# Nanobody design against a phage gp6-like head-tail connector protein

The target is a phage gp6-like head-tail connector protein, possibly a single domain of it.

Target sequence: MKRTKSMIYKETSKSIDLFLYATSDDDLYRRMITPIIENLRKKAIKGAYDKEKAVDAYYYIATEASKNYNKDFGYSFSVSDRFSAAVDMEEYYREDEVFL

The site is a mostly helical surface with adjoining loops. One stretch, from Y9 to Y29, includes E11, F19, L20 and T23. Another, from D88 to V98, mixes tyrosines with acidic residues, and Y69, F73, G74 and Y75 also lie at the site.

The binder is a 122-residue nanobody, numbered sequentially along its chain.

Starting nanobody: QVQLVESGGGLVQAGASLRLSCAASGSTFSTKNPIMGWYRQAPGKQRELVAAIRSRKDRTNYADSVKGRFTISRDRAKNMVYLQMNSLKPEDTAVYYCNFLQLKNGKLNNSWGQGTQVTVSS

Structure prediction before any mutation:
């Protein structure tokens, strides 16, 4: 993923709302997050875990979650909020799923 | 299965304080870093986040409407989460729900308590 100026970590109430929404979505977890975790585990075992590329994968997930949120509530998350949620997702899954 | 029980709600006057507690029972918690939080729901409104605590560093997040007045904390060893609510306002009136989110072996476990009523009179 190509990084832009808006892709900076800034924790806001909106970025946290998106993070919690995305991590609570069982369908998103089973369909999209689990395959990412499996791939990242393989990289971690080989000593090849790349945190920035992991965040890129979760940014895609945060963007999908944002589309679902918009359908339900009519709110659109900024690039900064989606990126910040992705950073929080990487930390969360890294600690509990990727590095067992 | 995890059951969550909230306590500490009640009827108070504006400006008062309350401390909510949430206890997990039947503990099958095995994740190291659950996301724990408090949500609230007023009559006719959607449930909203009040505060969350997460990560091994106990990072905290607050709704804008409660920043500076409410403090979330937890005791992970006892599977307890707390909400200290100071300077209560009538708009804080709601049922407060405790929430634990855990991930293990590709399974999402999202547990909710039954809620505790907080009523703030003017």
């Amino acid at each position: 993923m190509k990084r832009t100026k808006s892709m900076i970590y800034k924790e806001t109430s909106k970025s946290i709302d998106l993070f919690l929404y995305a991590t609570s979505d069982d369908d998103l977890y089973r369909r999209m997050i689990t395959p990412i975790i499996e791939n990242l585990r393989k990289k971690a075992i080989k000593g090849a875990y790349d945190k920035e590329k992991a965040v890129d994968a979760y940014y895609y997930i945060a963007t999908e979650a944002s589309k679902n949120y918009n359908k339900d509530f009519g709110y659109s998350f900024s690039v900064s909020d989606r990126f910040s949620a992705a950073v929080d997702m990487e930390e969360y899954y890294r600690e509990d799923e990727v590095f067992l | 299965q995890v059951q969550l029980v909230e306590s500490g709600g009640g009827l108070v006057q504006a400006g008062a304080s309350l401390r909510l507690s949430c206890a997990a029972s039947g503990s099958t918690f095995s994740t190291k870093n659950p996301i724990m939080g408090w949500y609230r729901q007023a009559p006719g409104k959607q449930r909203e986040l009040v505060a969350a605590i997460r990560s091994r560093k106990d990072r905290t997040n607050y709704a804008d409407s409660v920043k500076g007045r409410f403090t979330i904390s937890r005791d992970r060893a006892k599977n307890m989460v707390y909400l200290q609510m100071n300077s209560l306002k009538p708009e804080d009136t709601a049922v407060y729900y405790c929430n634990f989110l855990q991930l293990k072996n590709g399974k999402l476990n999202n547990s909710w308590g039954q809620g505790t009523q907080v009523t703030v009179s003017s």

All structures and outcomes here are computed, and none has been checked by experiment. Each round mutates the working design, the best nanobody so far, and is compared with it.

## 1. L101->W

Predicted affinity is much lower with L101->W in CDR3, so the starting nanobody stays. The leucine rests against the target's T23 and S24, whereas the tryptophan variant has no reliably placed complex. The larger ring may not fit in this arrangement, but there are no dependable contacts to show it.

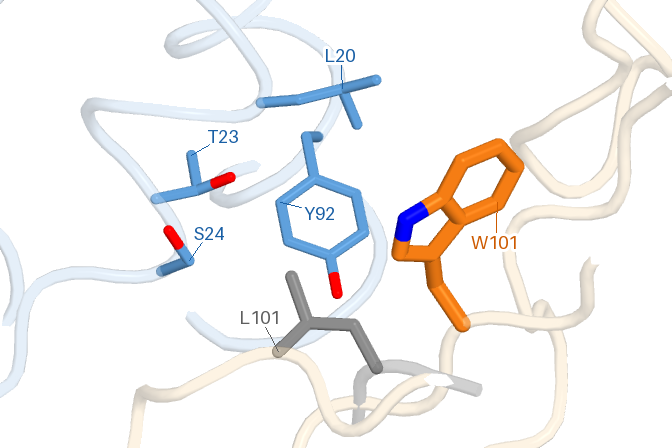
L101->W near target L20, T23, S24 and Y92, with the old side chain gray, the new one orange and target residues blue. Dashes in these pictures mark polar contacts in a single prediction; the text counts only contacts that most of the models share.

## 2. N33->R + I35->V + K107->E

Together, N33->R + I35->V + K107->E give lower predicted affinity and are dropped. In CDR1, N33 hydrogen-bonds to target E95 and D96, while I35 lies against target F19, L20 and Y92. K107, in CDR3, has no lasting contact. Valine could leave the hydrophobic patch less well covered, but the variant's placement is uncertain and the three effects cannot be separated.

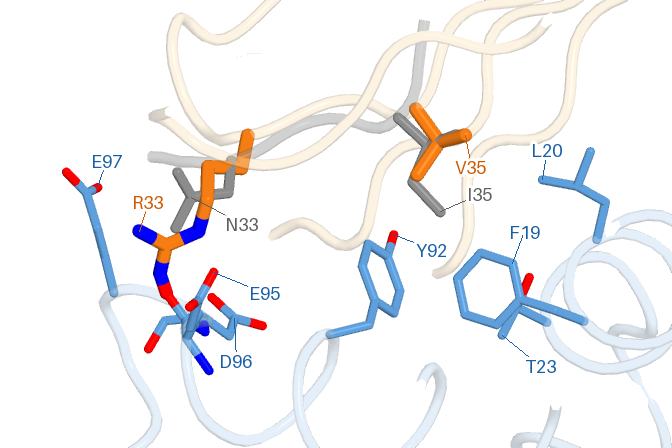
I35->V and N33->R, with target F19, L20, Y92, E95 and D96.

## 3. L108->P

L108->P, in CDR3, yields higher predicted affinity and enters the working design. Leucine touches target S24 and Y29; proline keeps both and adds T23 and D26. The neighboring binder residue K107 now reaches D26 too, although binder L101 leaves S24. Proline's compact ring restricts the backbone and may hold the loop in a shape that suits this surface.

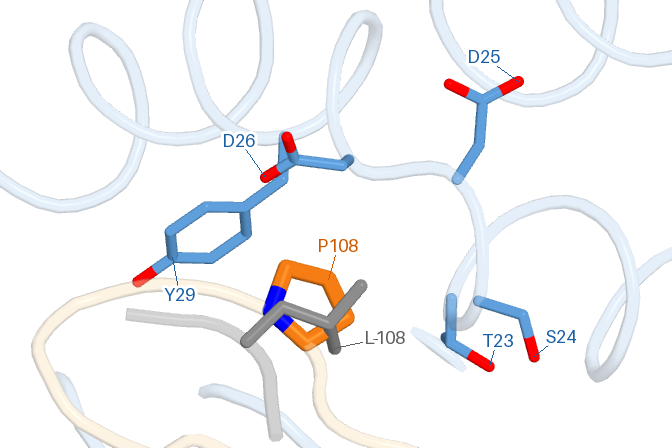
L108->P beside target T23, S24, D26 and Y29.

## 4. P34->V + R56->K + K107->R

Predicted affinity is lower for P34->V + R56->K + K107->R, and none is kept. CDR1 position 34 makes no persistent contact either way. In CDR2, K56 forms salt bridges with target E91 and E95, where arginine met only E95. R107 turns a simple contact with target D26 into a salt bridge and touches Y29.

However, binder T31, K32 and N33 lose contacts with target D96, including backbone hydrogen bonds. That loss may outweigh the new charge pairs.

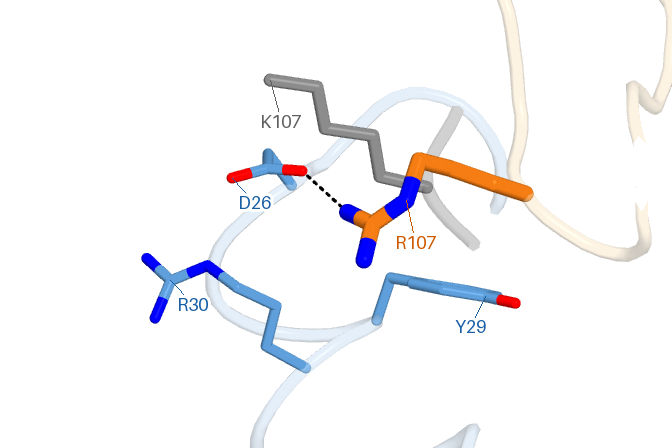
K107->R with target D26, Y29 and R30.

## 5. L101->W

On the design that now carries P108, L101->W makes predicted affinity far lower, and leucine stays. Here L101 touches only target T23. The tryptophan variant again lacks a trustworthy binding position, so the proline alone apparently does not help accommodate the ring.

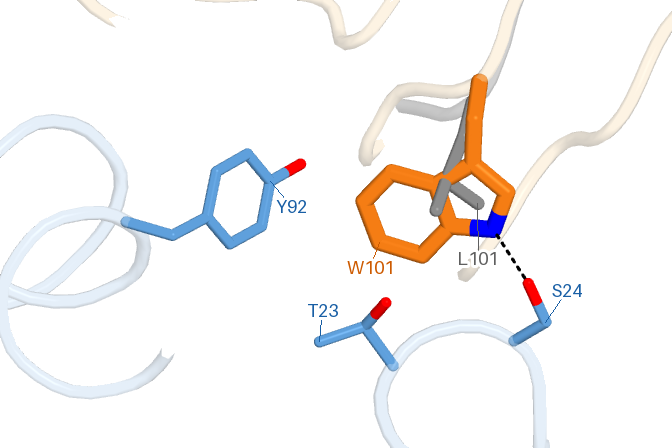
L101->W next to target T23, S24 and Y92.

## 6. S55->N

S55->N, in CDR2, leaves predicted affinity much lower and is set aside. Serine only grazes target E91 and E95, and the asparagine variant cannot be placed with confidence. Such faint contacts do not explain the drop; serine may matter for the shape of the loop.

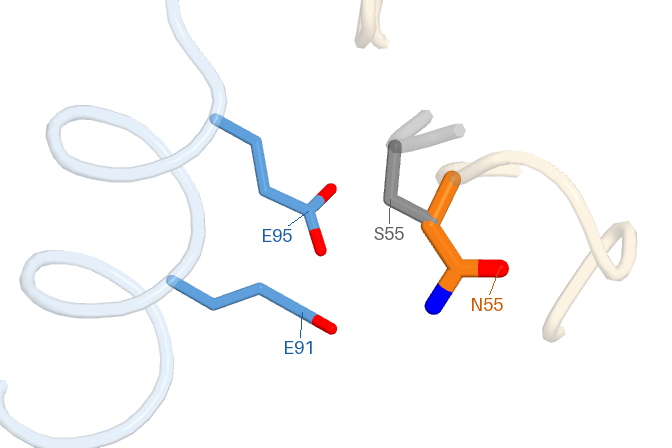
S55->N near target E91 and E95.

## 7. R54->N

With R54->N in CDR2, predicted affinity is far lower, so arginine remains. It forms salt bridges with target E11, D88 and E91 and lies against F19. The variant yields no dependable complex. Asparagine is short and neutral, so it probably can neither span this acidic cluster nor offset its charge.

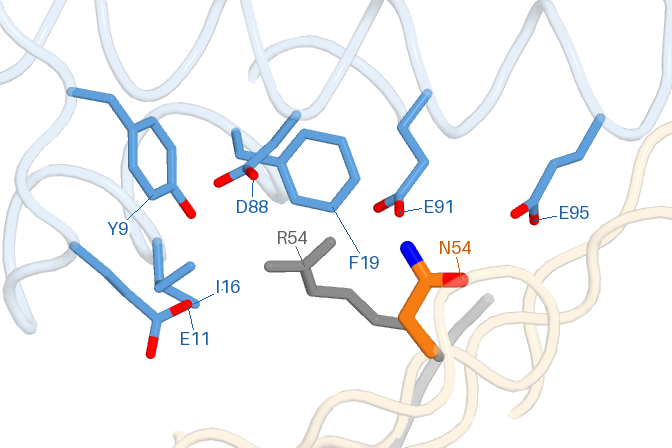
R54->N, laid onto the earlier design's pose, among target E11, F19, D88 and E91.

## 8. R54->Y + R59->Y + P108->T

Much lower predicted affinity follows R54->Y + R59->Y + P108->T, and the working design is unchanged. Like R54, its CDR2 neighbor R59 pairs with target E11, D88 and E91, and it also hydrogen-bonds to Y9. The tyrosines remove both positive charges, while threonine gives up the proline ring beside target T23 and Y29. Lost charge pairing is a plausible cause, but the binding position is unresolved and no mutation is isolated.

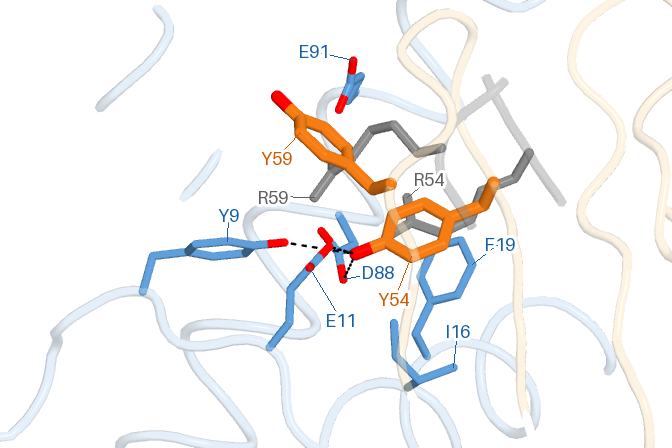
R54->Y and R59->Y, with target Y9, E11, D88 and E91.

## 9. F29->I + N33->W + R56->K

Predicted affinity is higher with F29->I + N33->W + R56->K, and all three are carried forward. Binder position 29, in CDR1, makes no consistent contact before or after. W33 keeps the backbone hydrogen bond to target D96 and adds close contact with that residue. K56 meets target E95 just as arginine did.

Meanwhile, binder R59 and N61 lose their bonds to target E11. The added surface against D96 may help, but the contacts do not clearly account for the gain.

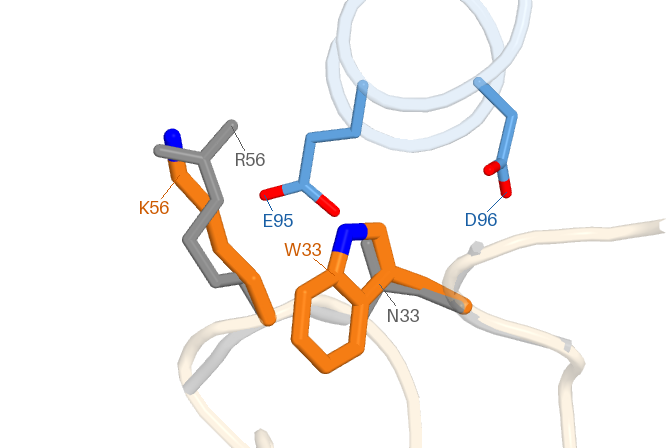
N33->W and R56->K beside target E95 and D96.

## 10. W33->N + P34->V + L101->W

W33->N + P34->V + L101->W makes predicted affinity much higher, and this becomes the working design. The nanobody settles into a different position. Where L101 touched only target T23, W101 covers F19, L20, T23 and Y92 and hydrogen-bonds to T23. Tryptophan suits this patch, offering a broad hydrophobic face and a hydrogen-bond donor.

The restored N33 merely brushes the target, V34 has no regular contact, and CDR1 loses its hold on target D96. In the framework, binder Y39 gains a hydrogen bond to target D17, and L49 moves from target L20 to S13.

This variant differs from that of round 5 only by I29, V34 and K56. One or more of them presumably permits the arrangement in which tryptophan fits.

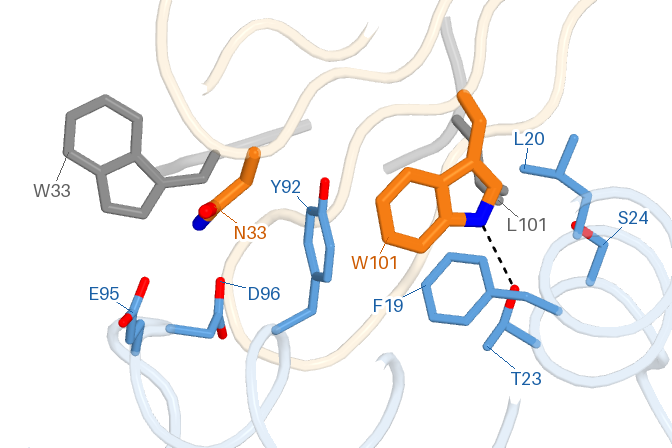
L101->W and W33->N, with target F19, L20, T23, Y92 and D96.

## 11. N33->R + K56->N + P108->N

For N33->R + K56->N + P108->N, predicted affinity is far lower, and the set is discarded. R33 gains contacts with target Y92, E95 and D96. N108 hydrogen-bonds to target T23, S24 and Y92 but gives up proline's contact with Y29. N56 loses the salt bridges to target E91 and E95, and binder W101 loses both F19 and its bond to T23. The new polar contacts seem a poor trade for these losses.

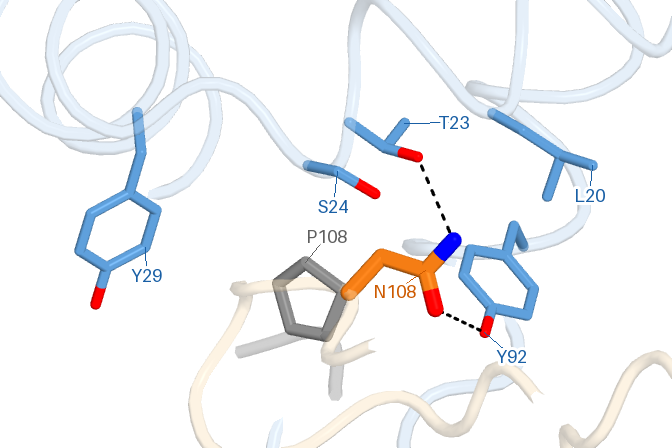
P108->N among target T23, S24, Y29 and Y92.

## 12. L103->N + G106->L + N110->S

The CDR3 mutations L103->N + G106->L + N110->S give much lower predicted affinity and are not retained. L103 lies against target Y92, Y93 and D96; asparagine still touches Y93 but meets the other two through hydrogen bonds. L106 keeps glycine's backbone bond to D96 and reaches target Y29, I37, Y93, V98 and F99. S110 keeps the hydrogen bond to target S24 with less surface contact.

Binder N105 also loses target E97. Poorer hydrophobic cover or a distorted loop could be responsible, despite leucine's wider reach.

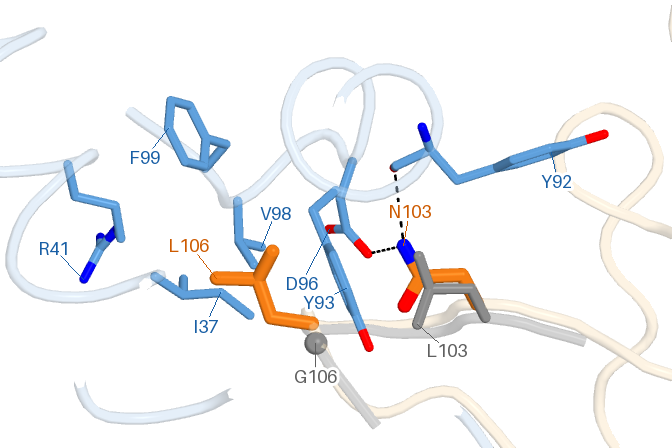
G106->L and L103->N, with target I37, Y92, Y93, D96, V98 and F99.

## 13. S30->N + Q102->V + N105->G

Predicted affinity is far lower after S30->N + Q102->V + N105->G, so the working design stands. Binder positions 30 (CDR1) and 102 (CDR3) have no stable contact in either form. In CDR3, G105 keeps asparagine's backbone bond to target D96 but loses E97. Binder I35 also leaves target F19, L20 and Y92 for I16. A more flexible loop and less cover over that patch may both contribute.

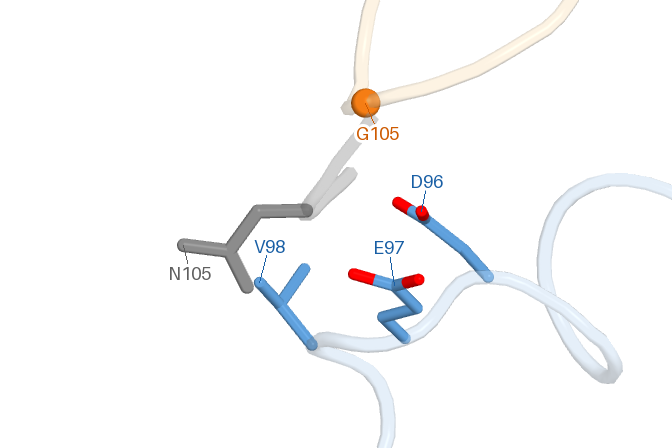
N105->G beside target D96, E97 and V98.

## 14. K56->M

K56->M results in lower predicted affinity, and lysine is kept. Its salt bridges with target E91 and E95 give way to glancing contact. Methionine has similar length but no charge, which suggests that positive charge is what matters here.

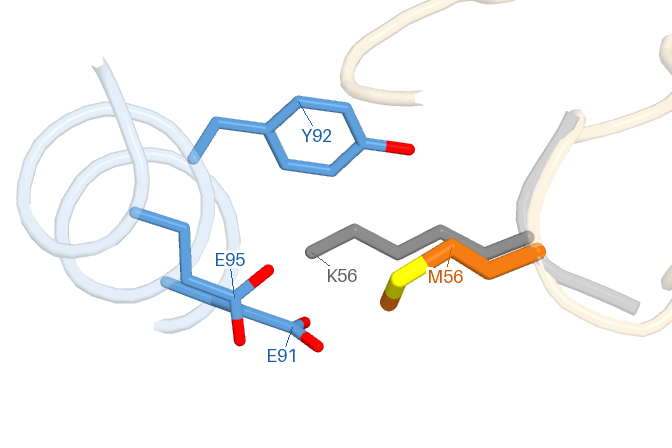
K56->M near target E91, Y92 and E95.

## 15. K32->W + N33->D + R59->Y

With K32->W + N33->D + R59->Y, predicted affinity is much lower, and none carries forward. In CDR1, W32 loses lysine's faint contact with target E95, and D33 rests against target Y92. Y59 touches target E11 but cannot keep the salt bridge. Binder N105 loses its backbone bonds to target D96 and E97. Every mutation makes the binder less positive, which probably suits this acidic surface poorly.

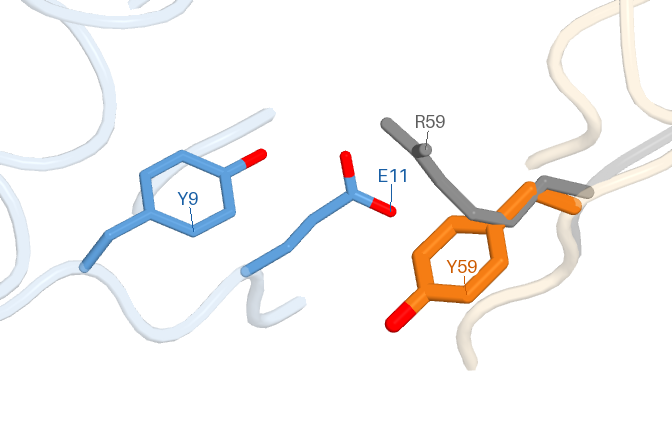
R59->Y with target Y9 and E11.

## 16. N61->Y

Predicted affinity is lower for N61->Y in CDR2, so asparagine stays. It hydrogen-bonds to the backbone of target E11 and S13 and touches T12 and I16. Tyrosine contacts all of these but loses the E11 bond. Binder I35 also loses target L20, while Y39 and L49 lose close contact with target D17. The bulkier ring may nudge the nanobody off that helix.

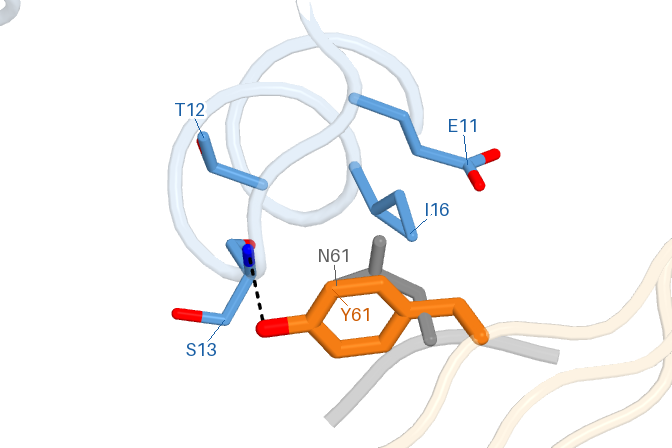
N61->Y against target E11, T12, S13 and I16.

## The final design and what the target favors

The best design comes from round 10. It differs from the start by F29->I + P34->V + R56->K + L101->W + L108->P. Its predicted affinity is much higher, and its interface is modelled with confidence.

Final nanobody: QVQLVESGGGLVQAGASLRLSCAASGSTISTKNVIMGWYRQAPGKQRELVAAIRSKKDRTNYADSVKGRFTISRDRAKNMVYLQMNSLKPEDTAVYYCNFWQLKNGKPNNSWGQGTQVTVSS

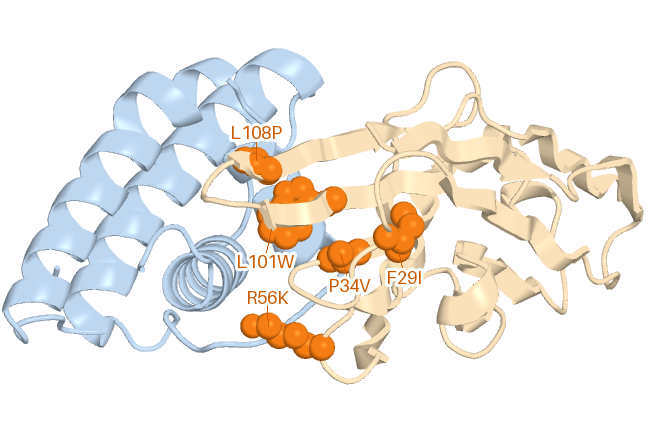
The final complex, with the target pale blue, the binder pale orange and side chains that differ from the start as orange spheres.

The predictions favor hydrophobic cover over target F19, L20 and Y92, supplied by binder I35 and W101, with L103 alongside at Y92 and Y93. Tryptophan at 101 is favored only in the company of I29, V34 and K56, whose separate roles are unresolved. Proline at 108 suits target T23 and Y29.

Around this patch, they favor long, positive side chains: binder R54 at target E11 and D88, K56 at E91 and E95, and R59 at E11. The evidence is most direct for positions 54 and 56, each mutated alone. Hydrogen bonds line the edges, from binder N61 to the backbone of target E11 and S13, from the backbone of N105 and G106 to the D96–E97 loop, and from N110 to S24. Framework Y39 and R47 engage target D17.

The predictions argue against removing positive charge from CDR2, or enlarging S55 to asparagine or N61 to tyrosine. They also disfavor adding contacts at the expense of those I35, W101 and N105 already make.